Changing a nanobody side chain by side chain against a DUF6998 protein

We begin with a nanobody, a single antibody domain of 113 residues, that has no settled place on its target: the modelling cannot say with confidence where it sits or which way it faces. The target is a DUF6998 domain-containing protein from Atopobiaceae, and the sequence used may be just one domain of it. All the structures and effects on binding you will meet here are computed by structure prediction, and none is measured in a laboratory.

Here is the target: MYELTGRLEKMYPGRHFTPDGHLVGSIGEVFAAERYGISLFRADYETHDGKAPDGRLVQIKATQRRAIAISSEPDYLLVLSIDDRGQLAEVYNGPGRPAWQLVSGRKRPKTGQYQVSLARLRRLNEDVLPEERIPPVA

And here is the starting nanobody: QVQLQESGGGLVQPGGSLRLSCAASGTTVSSYTKGWYRQAPGKERELVASIFKGGGTKYAESVEGRFTISRDNVKNTLYLQMNSLKPEDTAMYYCRDIAYMSWGQGTQVTVSS

The predicted pose of the binder on its target:
């Protein structure tokens, strides 16, 4: 996908072929399933997107932008950034409450969606201990 | 305000037992993942045992079969039962609530003949 969009952008300078947000989210979920062994739930009303091998419930957020939206406190949160080449990087891998506390004191948005910057999440991620992360699978 | 207060450490002979307690306030022991960590002199702090929100547990390989993490929801207290203690278990032991990224003050365990 991203190799193709990169080739198209070289052929048509000034045009953007970036995948939409729905596709980016799906790429993030598949990456999370493969890298961390997360069993994805069916599309329904679950708060979390899947379950780690040890039973932890995980909300997965992937973005090409500089922020994500959260509406409630997840048990665990995995945030991935995706660059122009489709490379994914871990931004936050840890308990959901510390990330939720960055926004929970704000006035409730009309949409119920609170924006959290990736920069703030990266700084917060530095305080997560290695044993508290969802480990990658082999 | 989350506060975690460890107790129950002390000096014990090899093969002995101790039970550590962590009294919690501002959080409940059944809500977020709780854990016991330890730090020996000159070493990095390491995970000893965790108890997840749903009650599942995990142990470091070095203590599995000897240590048991548990909680008492009525007393709002986390426990670490330590059996068959070895000199290598000598360390400062800390209680942690990972959701609040909070540490207790620690309790010293010394295992020596």
């Amino acid at each position: 996908m991203y190799e193709l969009t990169g080739r198209l952008e070289k052929m048509y300078p000034g045009r953007h072929f970036t995948p939409d947000g729905h596709l980016v989210g799906s790429i993030g979920e598949v990456f999370a399933a493969e890298r961390y062994g997360i069993s994805l739930f069916r599309a329904d009303y679950e708060t979390h997107d899947g379950k780690a091998p040890d039973g932890r419930l995980v909300q997965i957020k992937a973005t090409q932008r500089r922020a994500i939206a959260i509406s409630s406190e997840p048990d665990y949160l995995l945030v991935l950034s995706i660059d122009d080449r489709g490379q994914l990087a871990e931004v936050y891998n840890g308990p959901g409450r510390p990330a939720w506390q960055l926004v929970s004191g704000r006035k409730r948005p009309k949409t119920g969606q609170y924006q959290v910057s990736l920069a703030r999440l990266r700084r917060l991620n530095e305080d997560v201990l290695p044993e508290e992360r969802i480990p990658p699978v082999a | 305000q989350v506060q975690l207060q460890e107790s129950g450490g002390g000096l014990v002979q090899p093969g002995g037992s101790l039970r550590l307690s962590c009294a919690a306030s501002g959080t409940t022991v059944s809500s977020y993942t709780k854990g016991w960590y330890r730090q020996a002199p000159g070493k990095e702090r390491e995970l000893v045992a965790s108890i997840f929100k749903g009650g599942g547990t995990k142990y470091a390989e070095s203590v599995e079969g000897r240590f048991t993490i548990s909680r008492d929801n009525v007393k709002n207290t986390l426990y670490l039962q330590m059996n068959s203690l070895k000199p290598e278990d000598t360390a400062m032991y800390y209680c942690r609530d990972i959701a609040y990224m909070s540490w207790g003050q620690g309790t010293q365990v010394t295992v020596s003949s």

Residues are numbered straight along each chain, without an antibody numbering scheme, and CDR1, CDR2 and CDR3 are the nanobody's three variable loops. Each trial changes the best design so far, which we will call the incumbent, and is judged against it.

Trial 1. If A99L is introduced into the binder, binding to the target is predicted to weaken. The change replaces the methyl group of Ala99, in CDR3, with a longer, branched hydrocarbon. Leucine can bury more surface than alanine, but only where there is room for it. Neither version has a reliable placement on the target, so we have no contacts to explain the loss. The starting design remains the incumbent.

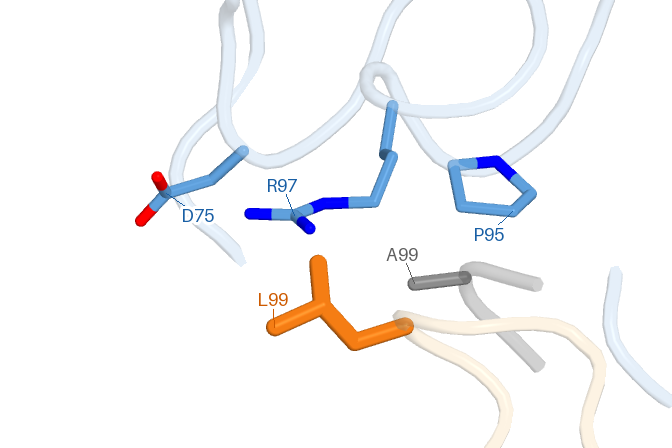
Close-up of A99L, with the old side chain in gray, the new one in orange, and the target's Asp75, Pro95 and Arg97 in blue. Only one of the repeated predictions is pictured each time, with dashes for its possible hydrogen bonds; some don't hold up in repeat predictions, and the text doesn't count them.

Trial 2. The F52D/Y100W variant's predicted affinity for the target decreases. In CDR2, a hydrophobic ring gives way to a short, negatively charged aspartate, while in CDR3 tyrosine becomes the bulkier tryptophan. The complex is uncertain both before and after, and because the changes arrive together, we cannot say which one costs more. Neither is kept.

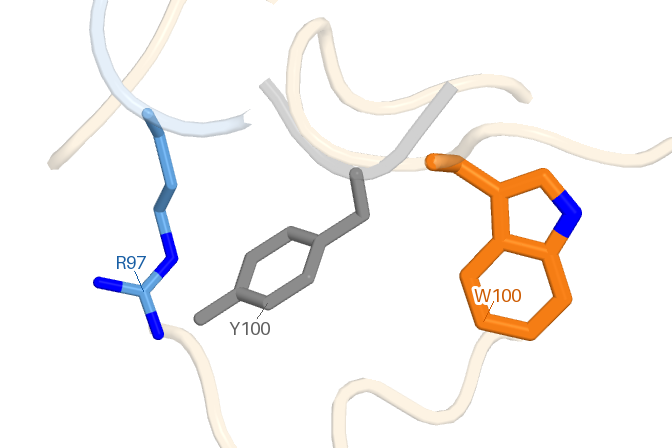
Close-up of Y100W with the target's Arg97.

Trial 3. Binding of this nanobody to the target, given Y100F, stays about level in the prediction. This removes the hydroxyl from the binder's Tyr100 and leaves its ring. There is still no dependable binding geometry to inspect, but the result suggests that the hydroxyl contributes little at this stage. With nothing gained, we keep tyrosine.

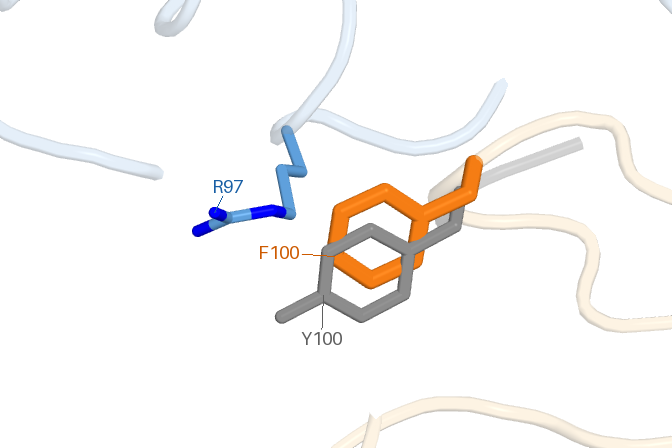
Close-up of Y100F with the target's Arg97.

Trial 4. In the presence of Y100L, modelled binding to the target appears diminished. Leucine keeps this CDR3 position hydrophobic but gives up the flat aromatic face. The placement stays unresolved, so our only clue is the comparison with phenylalanine, which hints that the ring offers something beyond greasiness. The incumbent stands.

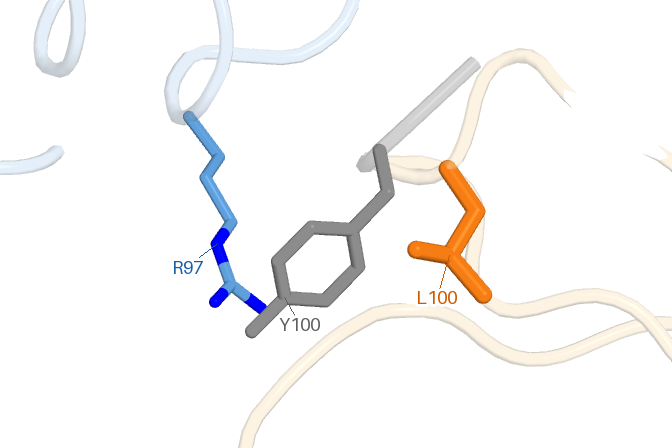
Close-up of Y100L with the target's Arg97.

Trial 5. Y32H/I98F: a worse binder, by prediction. Tyr32 in CDR1 becomes a smaller, more polar ring, and Ile98 in CDR3 becomes a larger, aromatic side chain. Either could disturb the shape that the loops present, but with no trustworthy complex and no variant separating them, the cause stays open. We drop both.

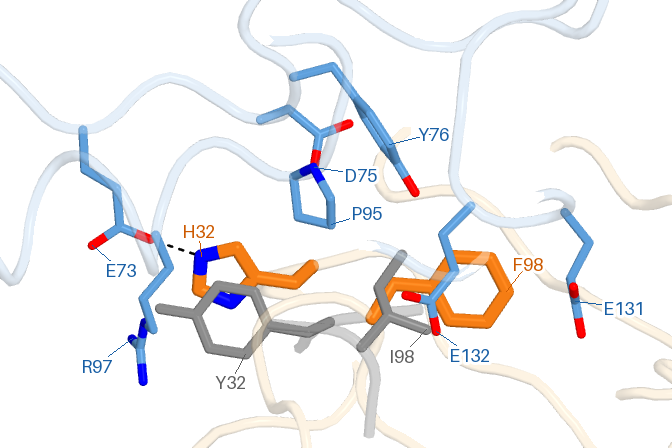
Close-up of Y32H/I98F with target residues including Glu73, Tyr76, Pro95, Arg97 and Glu132.

Trial 6. If we put Y100Q into the binder, we expect binding to weaken. Glutamine can form hydrogen bonds, as tyrosine can, but it is flexible and has no ring. Again the model finds no firm way to dock the nanobody. Still, a polar substitute and an aliphatic one have now both lost ground where phenylalanine holds level, which points toward the ring as the useful part. Tyr100 stays.

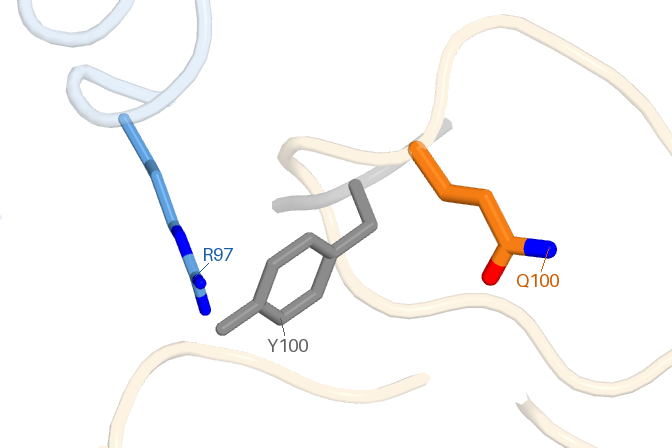
Close-up of Y100Q with the target's Arg97.

Trial 7. The computed affinity of the Y32F/A99I variant falls. The binder loses a hydroxyl in CDR1 and gains a branched side chain in CDR3. The result echoes the earlier enlargement of Ala99, although the missing hydroxyl could equally be responsible, and the uncertain placement cannot decide between them. We are still working from the starting design.

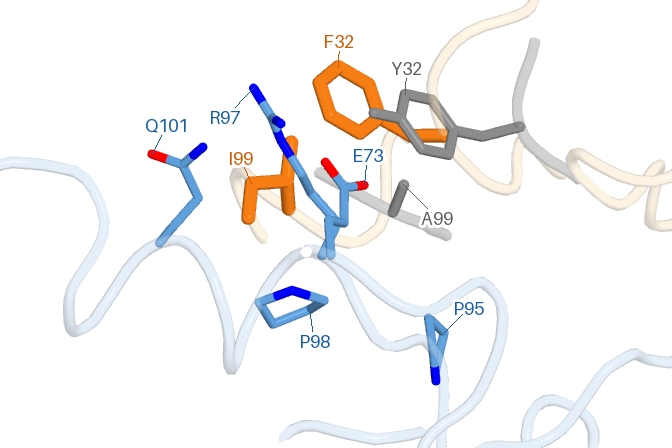
Close-up of Y32F/A99I with target residues including Glu73, Pro95, Arg97 and Pro98.

Trial 8. Given M101F, predicted binding rises sharply. With methionine at this CDR3 position the nanobody has no clear docking site; with phenylalanine it settles into a defined one. The new ring lies against the target's Pro98, Asp127 and Val128, bringing together two stretches that are well apart in sequence. Proline and valine offer hydrocarbon surfaces, and a broad, rigid ring plausibly covers them better than a flexible methionine does. M101F is carried forward in the new incumbent, and we now have an interface to reason from.

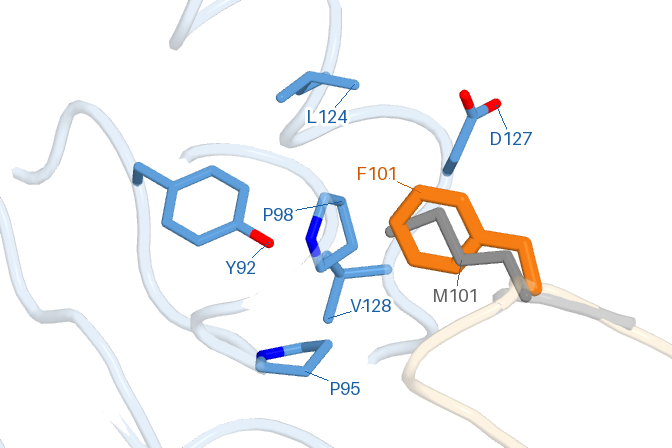
Close-up of M101F with target residues including Pro95, Pro98, Leu124, Asp127 and Val128.

Trial 9. With F52Y present, computed binding appears essentially unaffected. The binder's Phe52, in CDR2, rests against the target's Asp54 and Arg56, and tyrosine meets the same residues. Elsewhere, a close approach between like charges, the binder's Lys58 and the target's Arg56, disappears without any evident benefit. The ring seems to do the work here, with the hydroxyl simply tolerated. The incumbent keeps phenylalanine.

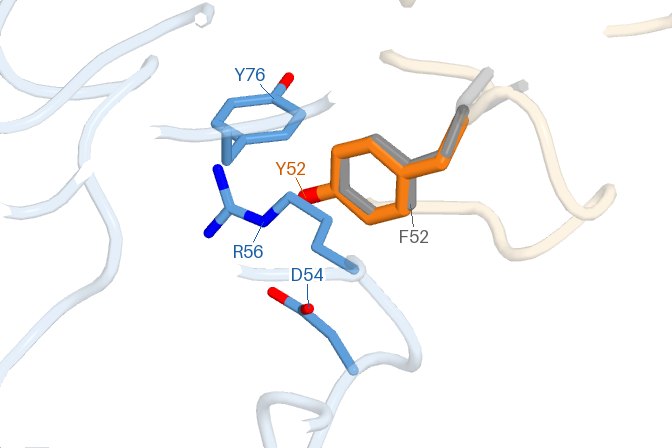
Close-up of F52Y with the target's Asp54, Arg56 and Tyr76.

Trial 10. F52Y/Y100K: a much worse binder in the model. In the incumbent, Phe52 touches the target's Asp54 and Arg56, and Tyr100 leans on the target's Arg97; the variant no longer docks convincingly at all. Since F52Y alone is neutral on this same incumbent, suspicion falls on the lysine. An aromatic ring can lie along an arginine side chain, whereas lysine removes that surface and brings positive charge toward positive charge. The pair is discarded.

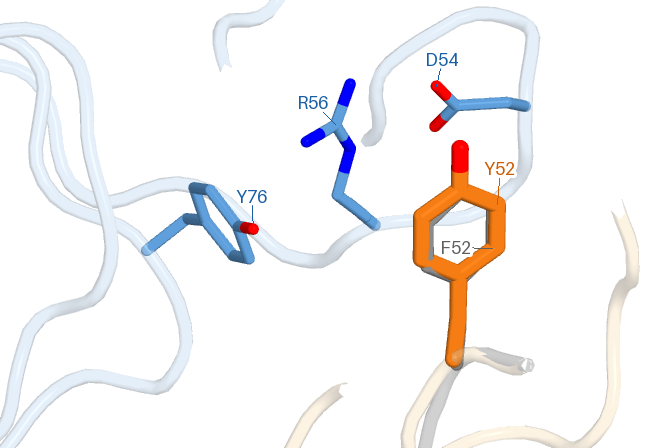
Close-up of F52Y with the target's Asp54, Arg56 and Tyr76.

Trial 11. If F52Y/G54F is introduced, binding is predicted to improve. The binder's Gly54 has no side chain and makes no consistent contact, but Phe54 reaches Gly55 and Arg56 on a strand of the target. Tyr52 stays against Arg56, though it loses touch with the target's Asp54. Because F52Y does little alone, the gain probably comes from Phe54, or from the two rings together. That makes chemical sense, since a glycine in the target leaves backbone open for a ring to cover, and the neighbouring arginine offers a flat charged group. Both changes enter the incumbent.

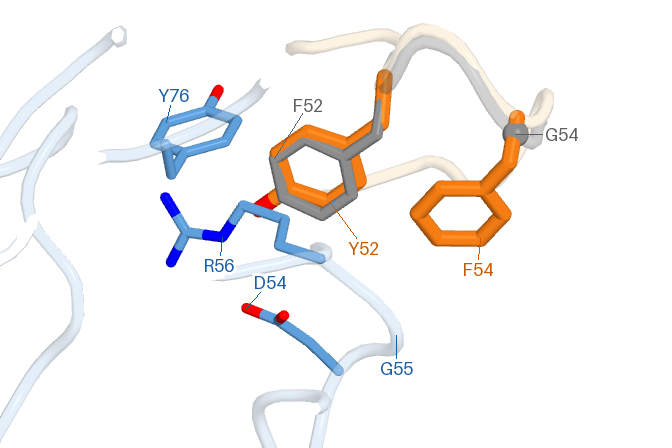
Close-up of F52Y/G54F with the target's Asp54, Gly55, Arg56 and Tyr76.

Trial 12. The Y32H variant's modelled affinity decreases steeply. In the incumbent, Tyr32 of CDR1 lies against the target's Glu73 and Arg97 and hydrogen bonds to both. With histidine, the whole complex becomes uncertain. Histidine is aromatic and can hydrogen bond too, but it is shorter, and it probably cannot supply both the surface and the reach of tyrosine. This time the change comes alone, so we can assign the loss to position 32. Tyrosine is retained.

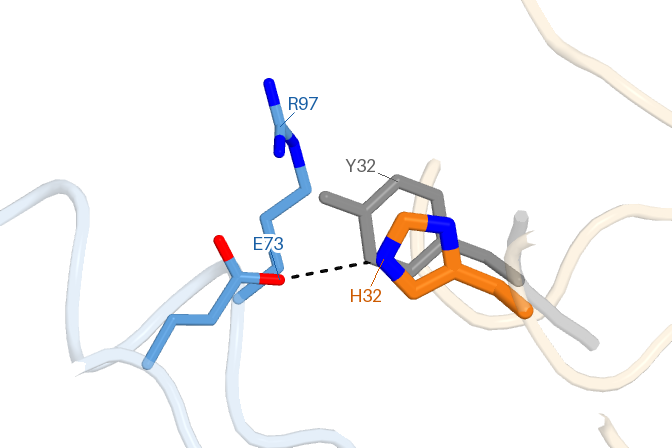
Close-up of Y32H with the target's Glu73 and Arg97.

Trial 13. Binding to the target, given Y52E, drops a long way in the prediction. You might expect glutamate to pair with the target's Arg56, which Tyr52 rests against, but it finds no lasting partner. The damage spreads, too: the binder's Phe54 leaves Gly55 and Arg56, and its Thr33 loses a hydrogen bond to the target's Tyr76. A new salt bridge from the binder's Lys58 to the target's Asp54, and a new contact between Phe101 and the target's Pro95, do not make up the difference. The ring at 52 appears to support its neighbours as well as making its own contact, and it stays.

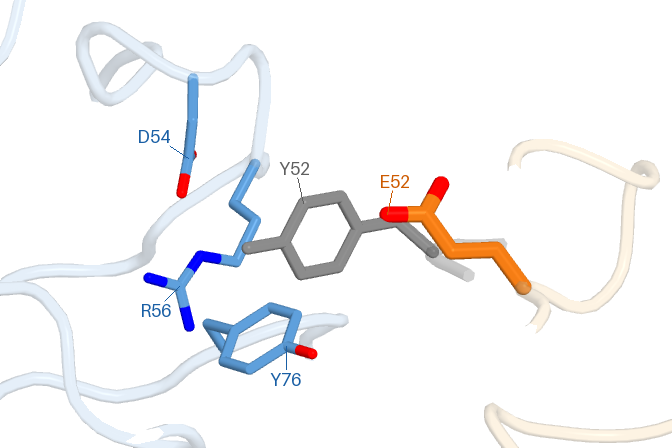
Close-up of Y52E with the target's Asp54, Arg56 and Tyr76.

Trial 14. In the presence of Y52H, predicted binding appears greatly diminished. Histidine gives up tyrosine's contact with the target's Arg56 and only grazes Asp75. Once more the binder's Phe54 comes away from Gly55 and Arg56, while Phe101 picks up the target's Pro95. So a ring as such is not enough. Taking the substitutions at 52 together, we can infer a preference for the larger, less polar ring that phenylalanine and tyrosine share. The incumbent is unchanged.

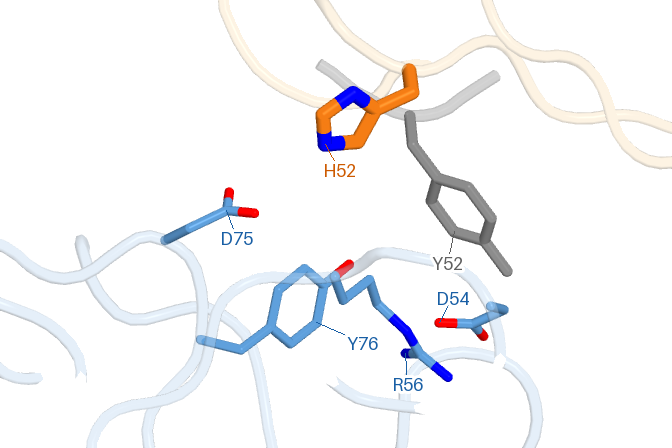
Close-up of Y52H with the target's Asp54, Arg56, Asp75 and Tyr76.

Trial 15. Y32S/A99I: a far weaker binder, as computed. Before the change, both residues touch the target's Arg97, and Tyr32 also provides its hydrogen bonds to Glu73 and Arg97. Afterwards, the nanobody has no reliable position. Serine keeps a hydroxyl but holds it much closer to the backbone, and isoleucine may crowd a spot that suits alanine. Both readings agree with earlier trials, but we cannot divide the blame, and neither change survives.

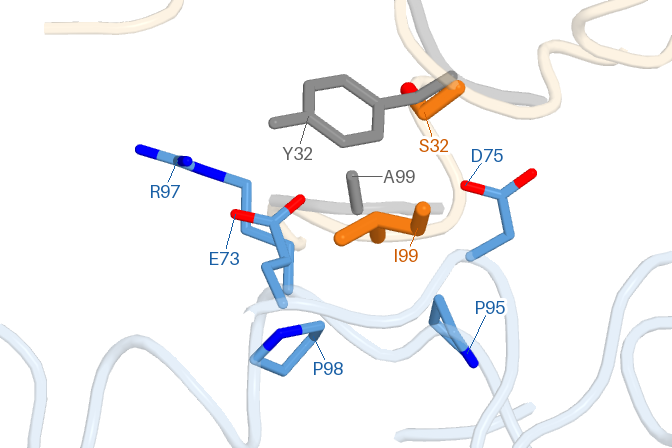
Close-up of Y32S/A99I, laid onto the earlier design's pose, with target residues including Glu73, Pro95, Arg97 and Pro98.

Trial 16. If I98V goes into the binder, binding is expected to strengthen. Ile98 in CDR3 touches the target's Tyr76, Pro95 and Glu132. Valine, one carbon smaller, keeps Pro95 and Glu132 but lets go of Tyr76, and the binder's Tyr32 also loses its hydrogen bond to Arg97. The contacts therefore do not explain the gain. The smaller side chain may let the loop seat more comfortably, but that is conjecture. Val98 joins the incumbent.

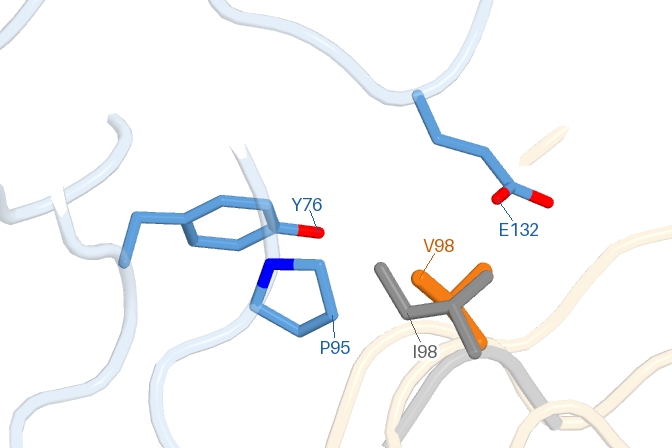
Close-up of I98V with the target's Tyr76, Pro95 and Glu132.

Trial 17. The K53S variant's predicted affinity declines. Lys53 in CDR2 forms a salt bridge with Asp75 in a loop of the target, and serine, short and uncharged, scarcely reaches that aspartate. The binder gains hydrogen bonds elsewhere, from Lys58 to the backbone of the target's Glu131 and from Arg96 to the backbone of Asp127, yet still comes out behind. The charge pair seems to be worth more than these additions, and we keep lysine.

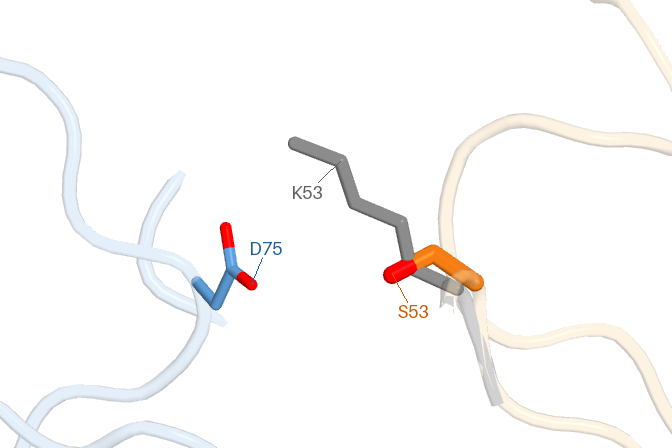
Close-up of K53S with the target's Asp75.

Trial 18. Given R96E/Y100H, modelled binding drops heavily. The binder's Arg96 lies along the target's Leu129 and forms a salt bridge with Glu132, while Tyr100 sits against Arg97. With both CDR3 residues replaced, the model can no longer place the nanobody with confidence. Glutamate would turn an attraction to Glu132 into a repulsion, and histidine would offer Arg97 a smaller, more polar ring. Either could do harm, and this trial does not separate them. The incumbent holds.

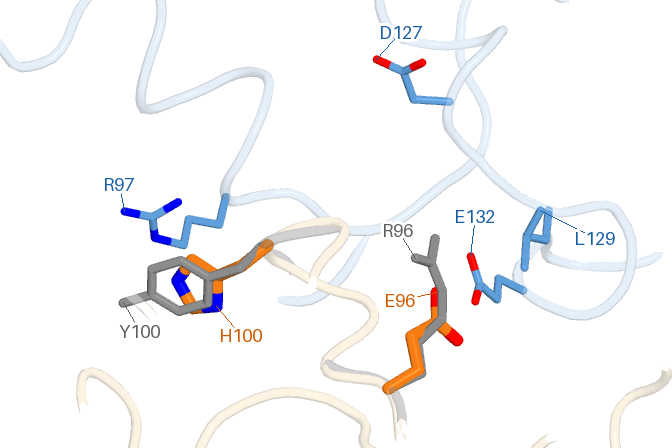
Close-up of R96E/Y100H, laid onto the earlier design's pose, with the target's Arg97, Asp127, Leu129 and Glu132.

The best design overall is thus the one from trial 16, carrying F52Y/G54F/I98V/M101F. It is predicted to bind far better than the starting nanobody, through an interface that is modelled with confidence.

Here is its sequence: QVQLQESGGGLVQPGGSLRLSCAASGTTVSSYTKGWYRQAPGKERELVASIYKFGGTKYAESVEGRFTISRDNVKNTLYLQMNSLKPEDTAMYYCRDVAYFSWGQGTQVTVSS

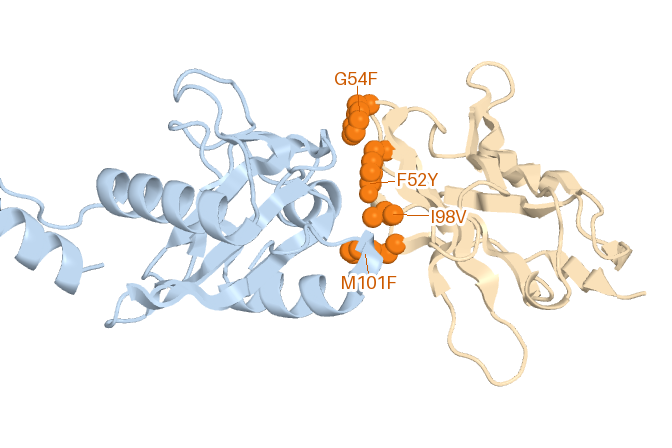
The whole final complex, with the target in pale blue, the binder in pale orange, and the side chains that differ from the start as orange spheres.

So what does this target want from a binder? Above all, the predictions favor well-placed aromatic rings. Phenylalanine at binder position 101, against the target's Pro98, Asp127 and Val128, brings the largest step forward. Around the target's Arg56, they favor tyrosine or phenylalanine at 52, which also touches Asp54 in the final model, and phenylalanine at 54, which also covers Gly55. Around the target's Arg97, they favor Tyr32, with its hydrogen bond to Glu73, and a six-membered ring at 100. Between these large side chains, small ones fare best: alanine at 99 beside Arg97, and valine at 98 against Pro95 and Glu132.

The predictions also favor positive charge opposite the target's acidic residues, with Lys53 facing Asp75 and, on less direct evidence, Arg96 facing Glu132. The rest of the modelled interface goes untested. The binder's Thr33 hydrogen bonds to the target's Tyr76, and in the framework, Tyr37 and Trp103 meet Leu129, Tyr37 hydrogen bonds to Glu132, and Leu47 rests against Glu131.

What the predictions discourage is histidine at 32 or 52, a nonaromatic side chain at 100, extra bulk at 99, and the loss of the salt bridge at 53. They also warn against trading the ring at 52 for an acid just because an arginine is nearby: in these models, that part of the target is better met with a flat aromatic face.